An isoleucine on a loop, flanked by threonines and charged side chains, marks this site on a Bet v I/Major latex protein domain-containing protein from Ranunculaceae. All structures and binding effects here are computed, not measured.

Target: MATETSKLEIAKEVKCSPHKFYEMIKYTLHHLPTVCPELVPGADIIEGDGESVGTVRLWKYVIPGTTEILEGKEKTEVIDDENMLLVLDIYEGDHTDRYARFVIKIQVIPKGEGSLVKVTLEYGKAKEGVSDPHHYMDLFAKITDKLEAHLIAQA

Starting minibinder, 91 residues: GEEQEEEDNEIEAELKAQMAEIWLAMVEDHEEYEAVAAEHAEAGGEEAEELAAEMEELAEIWKELLPELLVVWRRYKENKRRKKRREEEQQ

Predicted complex (target, then binder):
């Protein structure tokens, strides 16, 4: 069975300073269970310091509209401060029943006085008949909204 | 065999139902926490102190339920591993 690499992308305007939003995702991703525990009940650093390339995290998350806690192991592959870009490889976890490659790219782009937050999922289907992972894009969109609200509330 | 596989499926369904029940209670608790937090942000004086105490109680409920959920969740994951190992051995 041939495996293809595909891509889904969302872009959300947020009313947050690009630098502040980027610093939040760069330094505090493991605090998502505090920000949105109903989407991300767990985020444990199992290797590294949480701020560097090579950090490995064990994620526990729940797809919106479901009640099953899923797990994923993520490794930070790229931290590009100049482009405010993070690349996260979800190399192991429950998603591997359906997807072979699973790479999340998060880029914060200045827009007016706020930001455009672009989340891209690059993936391969592990077998034929697998649907595109729109349910994961829905999760990423909701997490982005929660992060925006959190940052605004701190200002 | 077939009988063991049926039993494992019944155990899985029961564990999923238990997880869903606990998780939905936790989500309801968290939604209430967020609503009280919004009121707290606009309150002052004694009202703000009462709302903060309510938020603390709601946060404590989450902390009490999460370990219970994770116990059931670990049993669920172990059952799924056992089923998968059995299926691989039948090949």
């Amino acid at each position: 069975m041939a495996t293809e690499t595909s891509k889904l992308e969302i872009a959300k305007e947020v009313k947050c300073s690009p630098h502040k939003f980027y610093e939040m995702i760069k330094y505090t991703l493991h605090h998502l269970p505090t920000v949105c525990p109903e989407l991300v009940p767990g985020a444990d650093i199992i290797e590294g310091d949480g701020e560097s390339v090579g950090t490995v995290r064990l994620w526990k998350y729940v797809i919106p509209g479901t009640t099953e806690i899923l797990e994923g192991k993520e490794k930070t592959e790229v931290i590009d401060d100049e482009n405010m870009l993070l690349v996260l490889d979800i190399y192991e976890g429950d998603h591997t029943d359906r997807y072979a490659r699973f790479v999340i790219k998060i880029q914060v782009i200045p827009k007016g006085e706020g930001s455009l937050v672009k989340v891209t999922l690059e993936y391969g289907k592990a077998k034929e008949g697998v649907s595109d992972p729109h349910h994961y894009m829905d999760l990423f969109a909701k997490i982005t909204d929660k992060l925006e609200a959190h940052l605004i509330a701190q200002a | 065999g077939e009988e063991q596989e049926e039993e494992d499926n019944e155990i899985e369904a029961e564990l999923k139902a238990q997880m869903a029940e606990i998780w939905l209670a936790m989500v309801e608790d968290h939604e209430e926490y967020e609503a009280v937090a919004a009121e707290h942000a606009e309150a002052g004086g004694e009202e703000a102190e009462e709302l903060a105490a309510e938020m603390e109680e709601l946060a404590e409920i989450w902390k009490e339920l999460l370990p219970e959920l994770l116990v059931v969740w670990r049993r669920y994951k172990e059952n799924k591993r056992r089923k998968k190992r059995r299926e691989e051995e039948q090949q």

That isoleucine is the target's Ile69, and the binder's second helix lies against it. The first helix meets target loop residues including Pro37, Glu38 and Thr67. Each variant makes replacements in the best binder so far, called the parent.

## Variant 1

Problem: Does changing glutamate 68 to arginine and glutamine 90 to glutamate improve predicted binding, or is it a liability?

Solution: It's a predicted liability, so the parent stays. Neither second-helix position touches the target steadily before or after, and the contacts don't explain the loss.

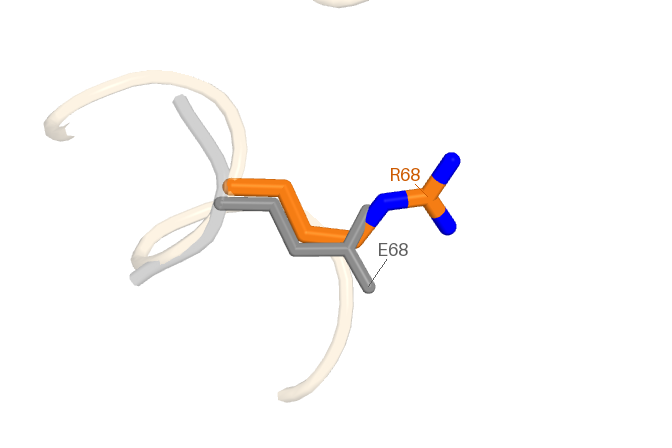
Binder glutamate 68 to arginine, with no target residue near enough to draw; close-ups show old side chains gray, new ones orange and target residues blue. Throughout, dashed lines are the polar contacts of just the one model drawn; the discussion ignores those that don't recur across predictions.

## Variant 2

Problem: Can you tell me if leucine 70 to glutamate with tyrosine 76 to aspartate compromises modelled binding?

Solution: Yes, predicted binding is badly compromised. On the parent's second helix, Leu70 rests against target Lys60, while Tyr76 touches and hydrogen-bonds to target Glu68. The variant cannot be placed reliably. Aspartate may repel that glutamate, though either replacement could be responsible.

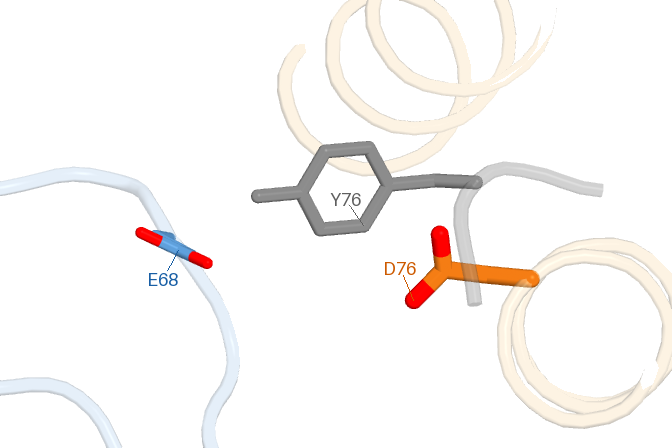
Tyrosine 76 to aspartate, beside target Glu68.

## Variant 3

Problem: What are tryptophan 23 to leucine and leucine 24 to aspartate likely to do to binding?

Solution: They are expected to diminish it greatly. The parent's first-helix Trp23 spans target Glu38, Pro41, Val62 and Thr67, and its Leu24 also meets that threonine. No dependable binding arrangement emerges, perhaps because a smaller side chain and a new charge cover this partly nonpolar patch poorly.

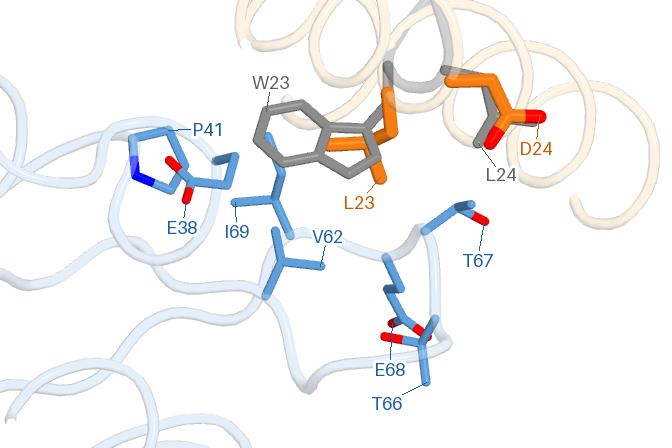
Tryptophan 23 to leucine and leucine 24 to aspartate, overlaid on the parent's pose near target Glu38, Pro41, Val62 and Thr67.

## Variant 4

Problem: Which is predicted to bind more strongly, the parent or a variant changing leucine 24 to tyrosine and glutamate 60 to glycine?

Solution: The variant is predicted to be stronger and becomes the parent. Its Tyr24 keeps leucine's contact with target Thr67, its second-helix position 60 still has no steady partner, and its Trp23 loses target Pro41. The ring may cover the threonine more broadly, but neither replacement can be credited alone.

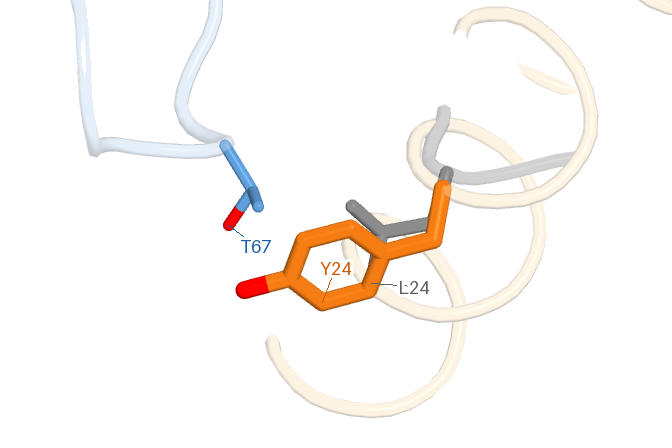
Leucine 24 to tyrosine, beside target Thr67.

## Variant 5

Problem: How do tryptophan 73 to lysine and lysine 77 to arginine change computed affinity?

Solution: They sharply lower predicted affinity. The parent's second-helix Trp73 lies against target Lys60, Ile69 and Glu71 and hydrogen-bonds to the isoleucine's backbone, while its Lys77 forms a salt bridge with target Asp94. The variant's placement is uncertain. Arginine preserves the charge, so losing the ring seems the likelier cause.

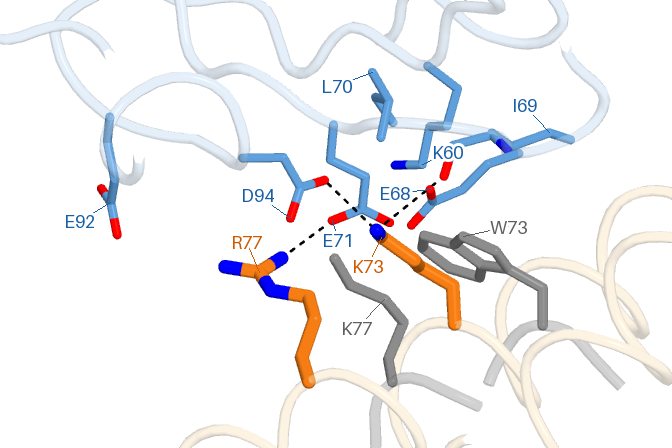
Tryptophan 73 to lysine and lysine 77 to arginine, near target Lys60, Ile69, Glu71 and Asp94.

## Variant 6

Problem: Do tryptophan 23 to phenylalanine, tyrosine 24 to leucine, leucine 70 to isoleucine and lysine 77 to arginine undermine what the parent does well?

Solution: Yes, they severely undermine modelled binding. In the parent, these positions reach target Glu38, Val62, Thr67, Lys60 and Asp94, whereas the variant has no trustworthy fit. The replacements are chemically mild, suggesting that exact shape matters somewhere among them.

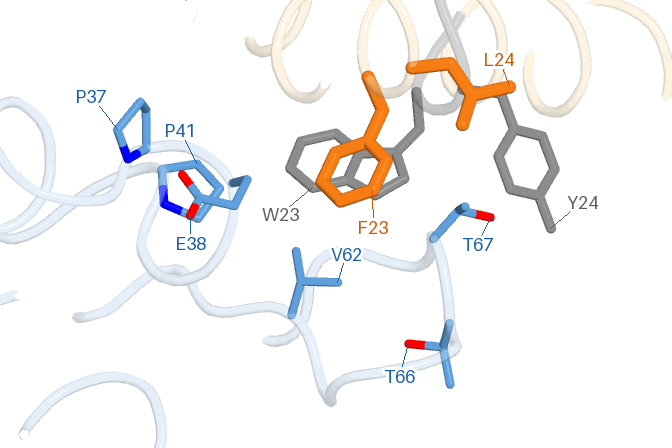
Tryptophan 23 to phenylalanine and tyrosine 24 to leucine, near target Glu38, Val62 and Thr67.

## Variant 7

Problem: Is histidine 30 to tyrosine with tyrosine 76 to arginine an improvement or a liability?

Solution: It's a major predicted liability. The parent's first-helix His30 sits against target Pro37 and Glu38, hydrogen-bonding to the latter, and its Tyr76 bonds to target Glu68. The variant's contacts are unresolved. Tyrosine may be too bulky for histidine's place, and a positive charge at binder position 76 does not rescue the pair.

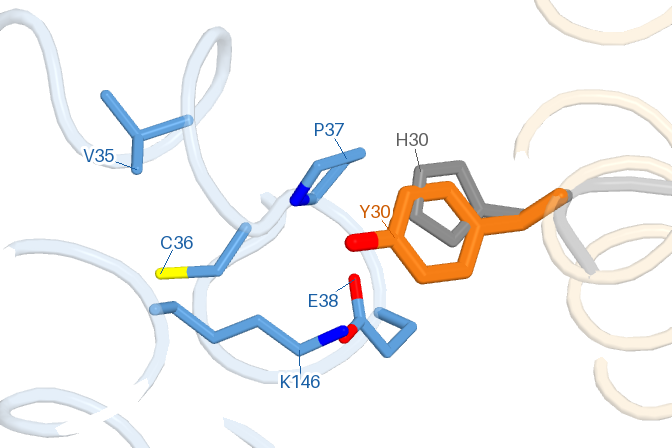
Histidine 30 to tyrosine, overlaid on the parent's pose near target Pro37 and Glu38.

## Variant 8

Problem: Does changing lysine 63 to asparagine and lysine 77 to arginine compromise modelled binding?

Solution: It doesn't; it strengthens predicted binding, and both replacements carry forward. Binder position 63, on the second helix, has no steady target contact either way, and Arg77 keeps the salt bridge to target Asp94. Arginine's broader charged group may pair better, though its effect is not isolated. The losses in variants 5 and 6 now seem more attributable to their other replacements.

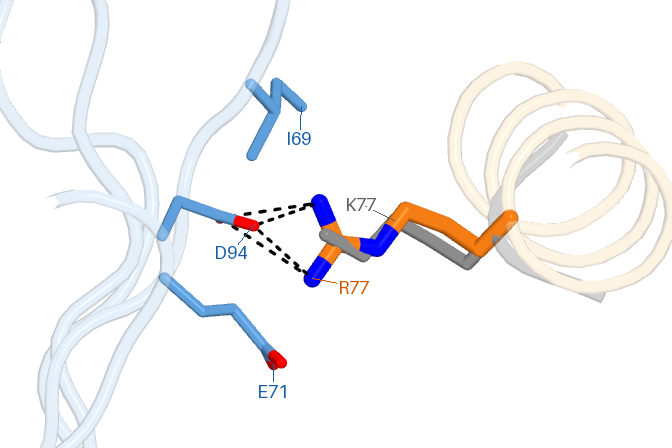
Lysine 77 to arginine, near target Ile69, Glu71 and Asp94.

## Variant 9

Problem: What's the likely effect of alanine 20 to glycine, tyrosine 24 to arginine, leucine 69 to glycine and tyrosine 76 to asparagine?

Solution: Computed binding falls steeply. The parent's Ala20 and Tyr24 touch target Thr67, its Leu69 meets target Ile69, and its Tyr76 holds target Glu68. No convincing complex emerges. The glycines remove packing surface and may also loosen both helices.

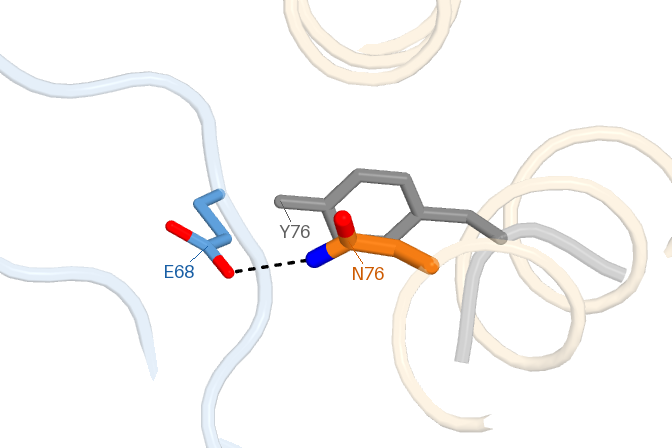
Tyrosine 76 to asparagine, beside target Glu68.

## Variant 10

Problem: How does histidine 30 to asparagine with tryptophan 73 to lysine rank against the parent?

Solution: The parent is predicted to bind far more strongly. Its two rings each combine packing with a hydrogen bond, His30 to target Glu38 and Trp73 to the backbone of target Ile69. The variant lacks a reliable pose, plausibly because both helices lose an anchor.

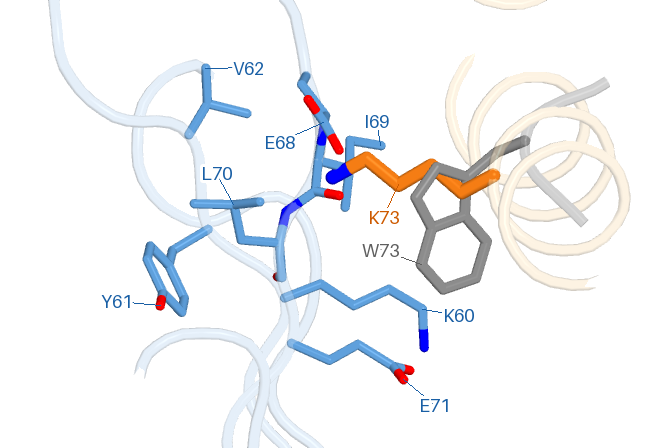
Tryptophan 73 to lysine, overlaid on the parent's pose near target Lys60, Ile69 and Glu71.

## Variant 11

Problem: How does computed affinity respond to alanine 59 to arginine and tryptophan 73 to histidine?

Solution: It is predicted to drop a long way. Binder His73 keeps the backbone hydrogen bond and touches target Ile69 and Glu71, but misses Lys60. Binder Arg77 gains contact with target Glu71, while second-helix position 59 makes none steadily before or after. The hydrogen bond thus seems insufficient without tryptophan's larger surface, although the binder's Arg59 could contribute to the loss.

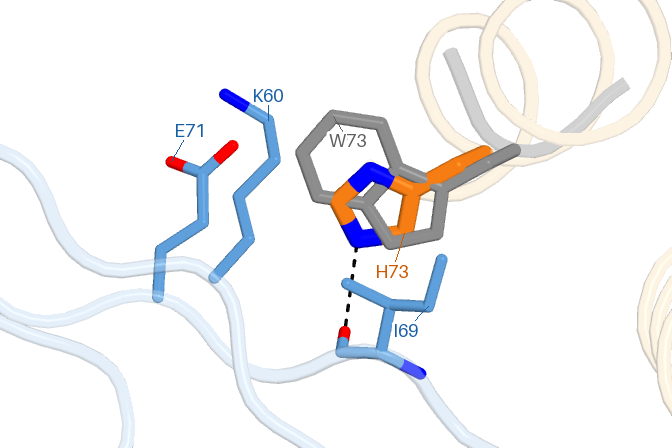
Tryptophan 73 to histidine, near target Lys60, Ile69 and Glu71.

## Variant 12

Problem: Do isoleucine 11 to threonine and glutamate 50 to arginine undermine the parent's modelled binding?

Solution: No, predicted binding roughly keeps pace, though neither replacement is retained. These positions, one on each helix, have no lasting target contact in either design, which fits the neutral result.

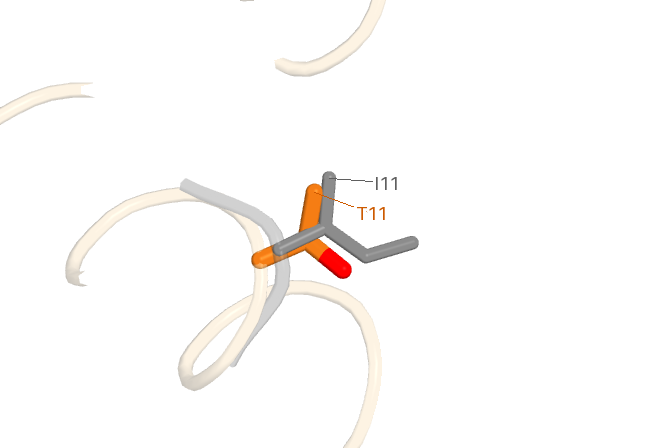
Isoleucine 11 to threonine, with no target residue near enough to draw.

## Variant 13

Problem: Do tryptophan 23 to tyrosine, glutamate 34 to leucine, leucine 69 to valine and tyrosine 76 to tryptophan help or hinder predicted binding?

Solution: They greatly hinder modelled binding. The parent's first-helix Glu34 forms a salt bridge with target Lys146, despite lying near the like-charged target Glu38. The other three positions cover target loop residues, including Val62, Glu68 and Ile69. The variant's fit is uncertain; the lost charge pair and reshaped packing could both matter.

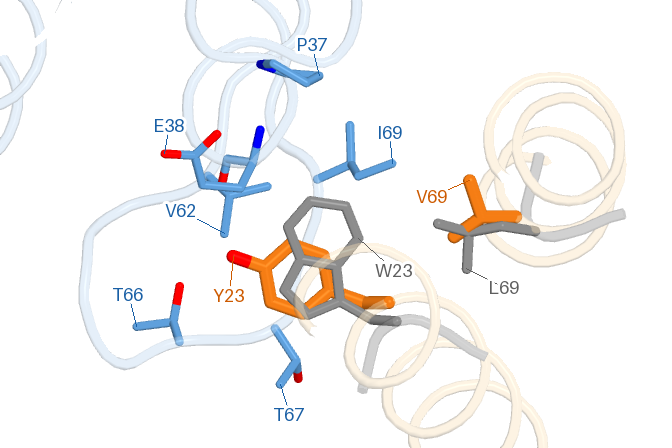
Tryptophan 23 to tyrosine and leucine 69 to valine, overlaid on the parent's pose near target Glu38, Val62, Thr67 and Ile69.

## Variant 14

Problem: Is modelled binding compromised by tyrosine 24 to glutamine, glutamate 34 to glycine, tyrosine 76 to glutamate and arginine 77 to alanine?

Solution: Yes, heavily, according to the prediction. The parent's side chains meet target Thr67, Lys146, Glu68 and Asp94, respectively. The variant cannot be positioned with confidence, perhaps because two salt bridges and two aromatic contacts go at once.

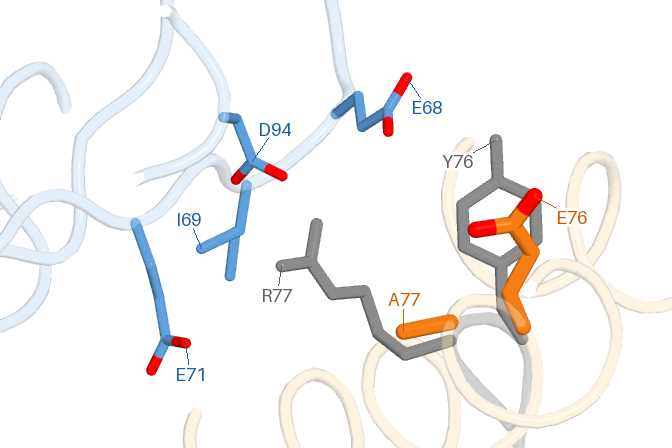
Arginine 77 to alanine and tyrosine 76 to glutamate, overlaid on the parent's pose near target Glu68, Glu71 and Asp94.

## Variant 15

Problem: What's tyrosine 24 to serine with leucine 70 to lysine likely to do?

Solution: It is expected to weaken binding greatly. The parent's residues lean on target Thr67 and Lys60, while the variant finds no clear seat. Serine offers less packing surface, and the new lysine may repel the target's.

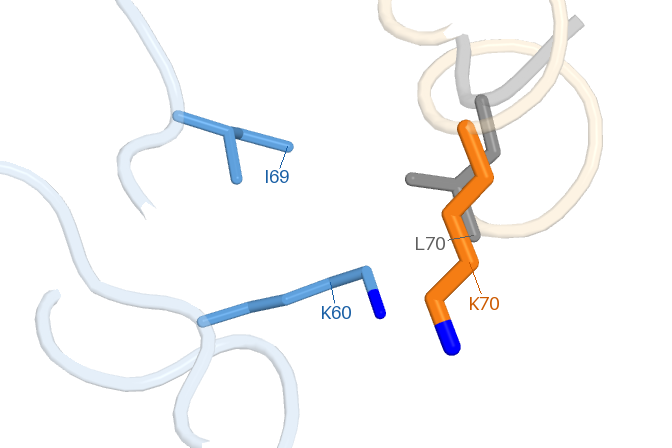
Leucine 70 to lysine, overlaid on the parent's pose near target Lys60 and Ile69.

## Variant 16

Problem: Which is expected to bind more strongly, the parent or a variant changing methionine 19 to glutamine, tyrosine 24 to leucine, leucine 69 to valine and arginine 85 to glutamate?

Solution: The variant is predicted to be stronger, and all four replacements are kept. Where methionine had no steady contact, first-helix Gln19 hydrogen-bonds to the backbone of target Ile69. Binder Leu24 and Val69 maintain the contacts with target Thr67 and Ile69, and second-helix position 85 remains without a steady partner. Binder Trp23 regains target Pro41 and adds Ile69. The new bond and wider packing plausibly help, but no replacement is isolated.

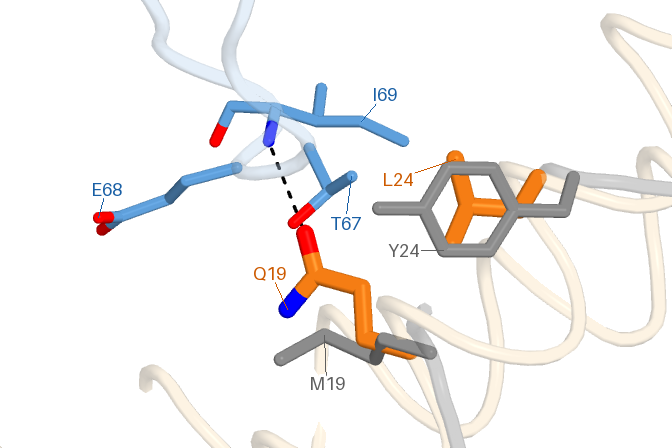
Methionine 19 to glutamine and tyrosine 24 to leucine, near target Thr67, Glu68 and Ile69.

## What the target wants

Variant 16 is the best overall, with far better predicted binding than the start: GEEQEEEDNEIEAELKAQQAEIWLAMVEDHEEYEAVAAEHAEAGGEEAEELAAEMEELAGIWNELLPEVLVVWRRYRENKRRKKEREEEQQ

It carries Gln19, Gly60, Asn63, Val69, Arg77 and Glu85, with position 24 back at leucine. In its confidently modelled interface, Arg77 forms salt bridges with target Glu71 and Asp94, and binder Tyr76 is no longer among the steady contacts.

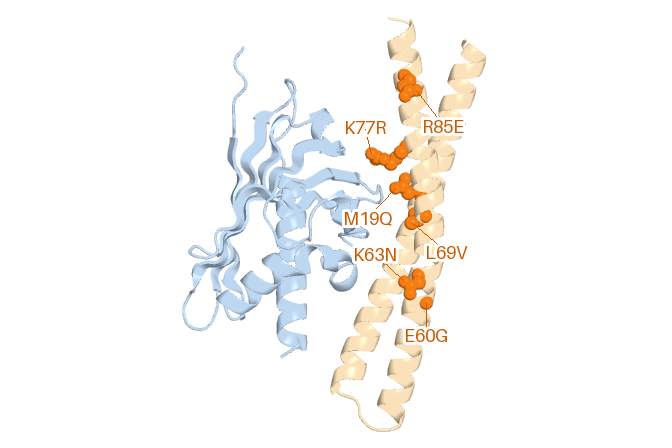
The final complex, with the target pale blue, the binder pale orange and side chains that differ from the start as orange spheres.

The predictions favor a broad aromatic side chain on each binder helix: Trp23 across the target's loops, and Trp73 against target Lys60, Ile69 and Glu71. Around them, they favor uncharged packing from the binder's Ala20, leucine or tyrosine at 24, Trp62, leucine or valine at 69, and Leu70. Binder Trp62, which meets target Pro37, is never varied.

The favored polar pairs, binder first, are Gln19 with the Ile69 backbone, His30 with Glu38, Glu34 with Lys146, and Arg77 with Glu71 and Asp94.

The predictions disfavor shrinking binder Trp23 or Trp73, replacing its His30 or Tyr76, and putting charge at its positions 24 or 70. Every variant combines replacements, so these preferences for individual positions remain inferences.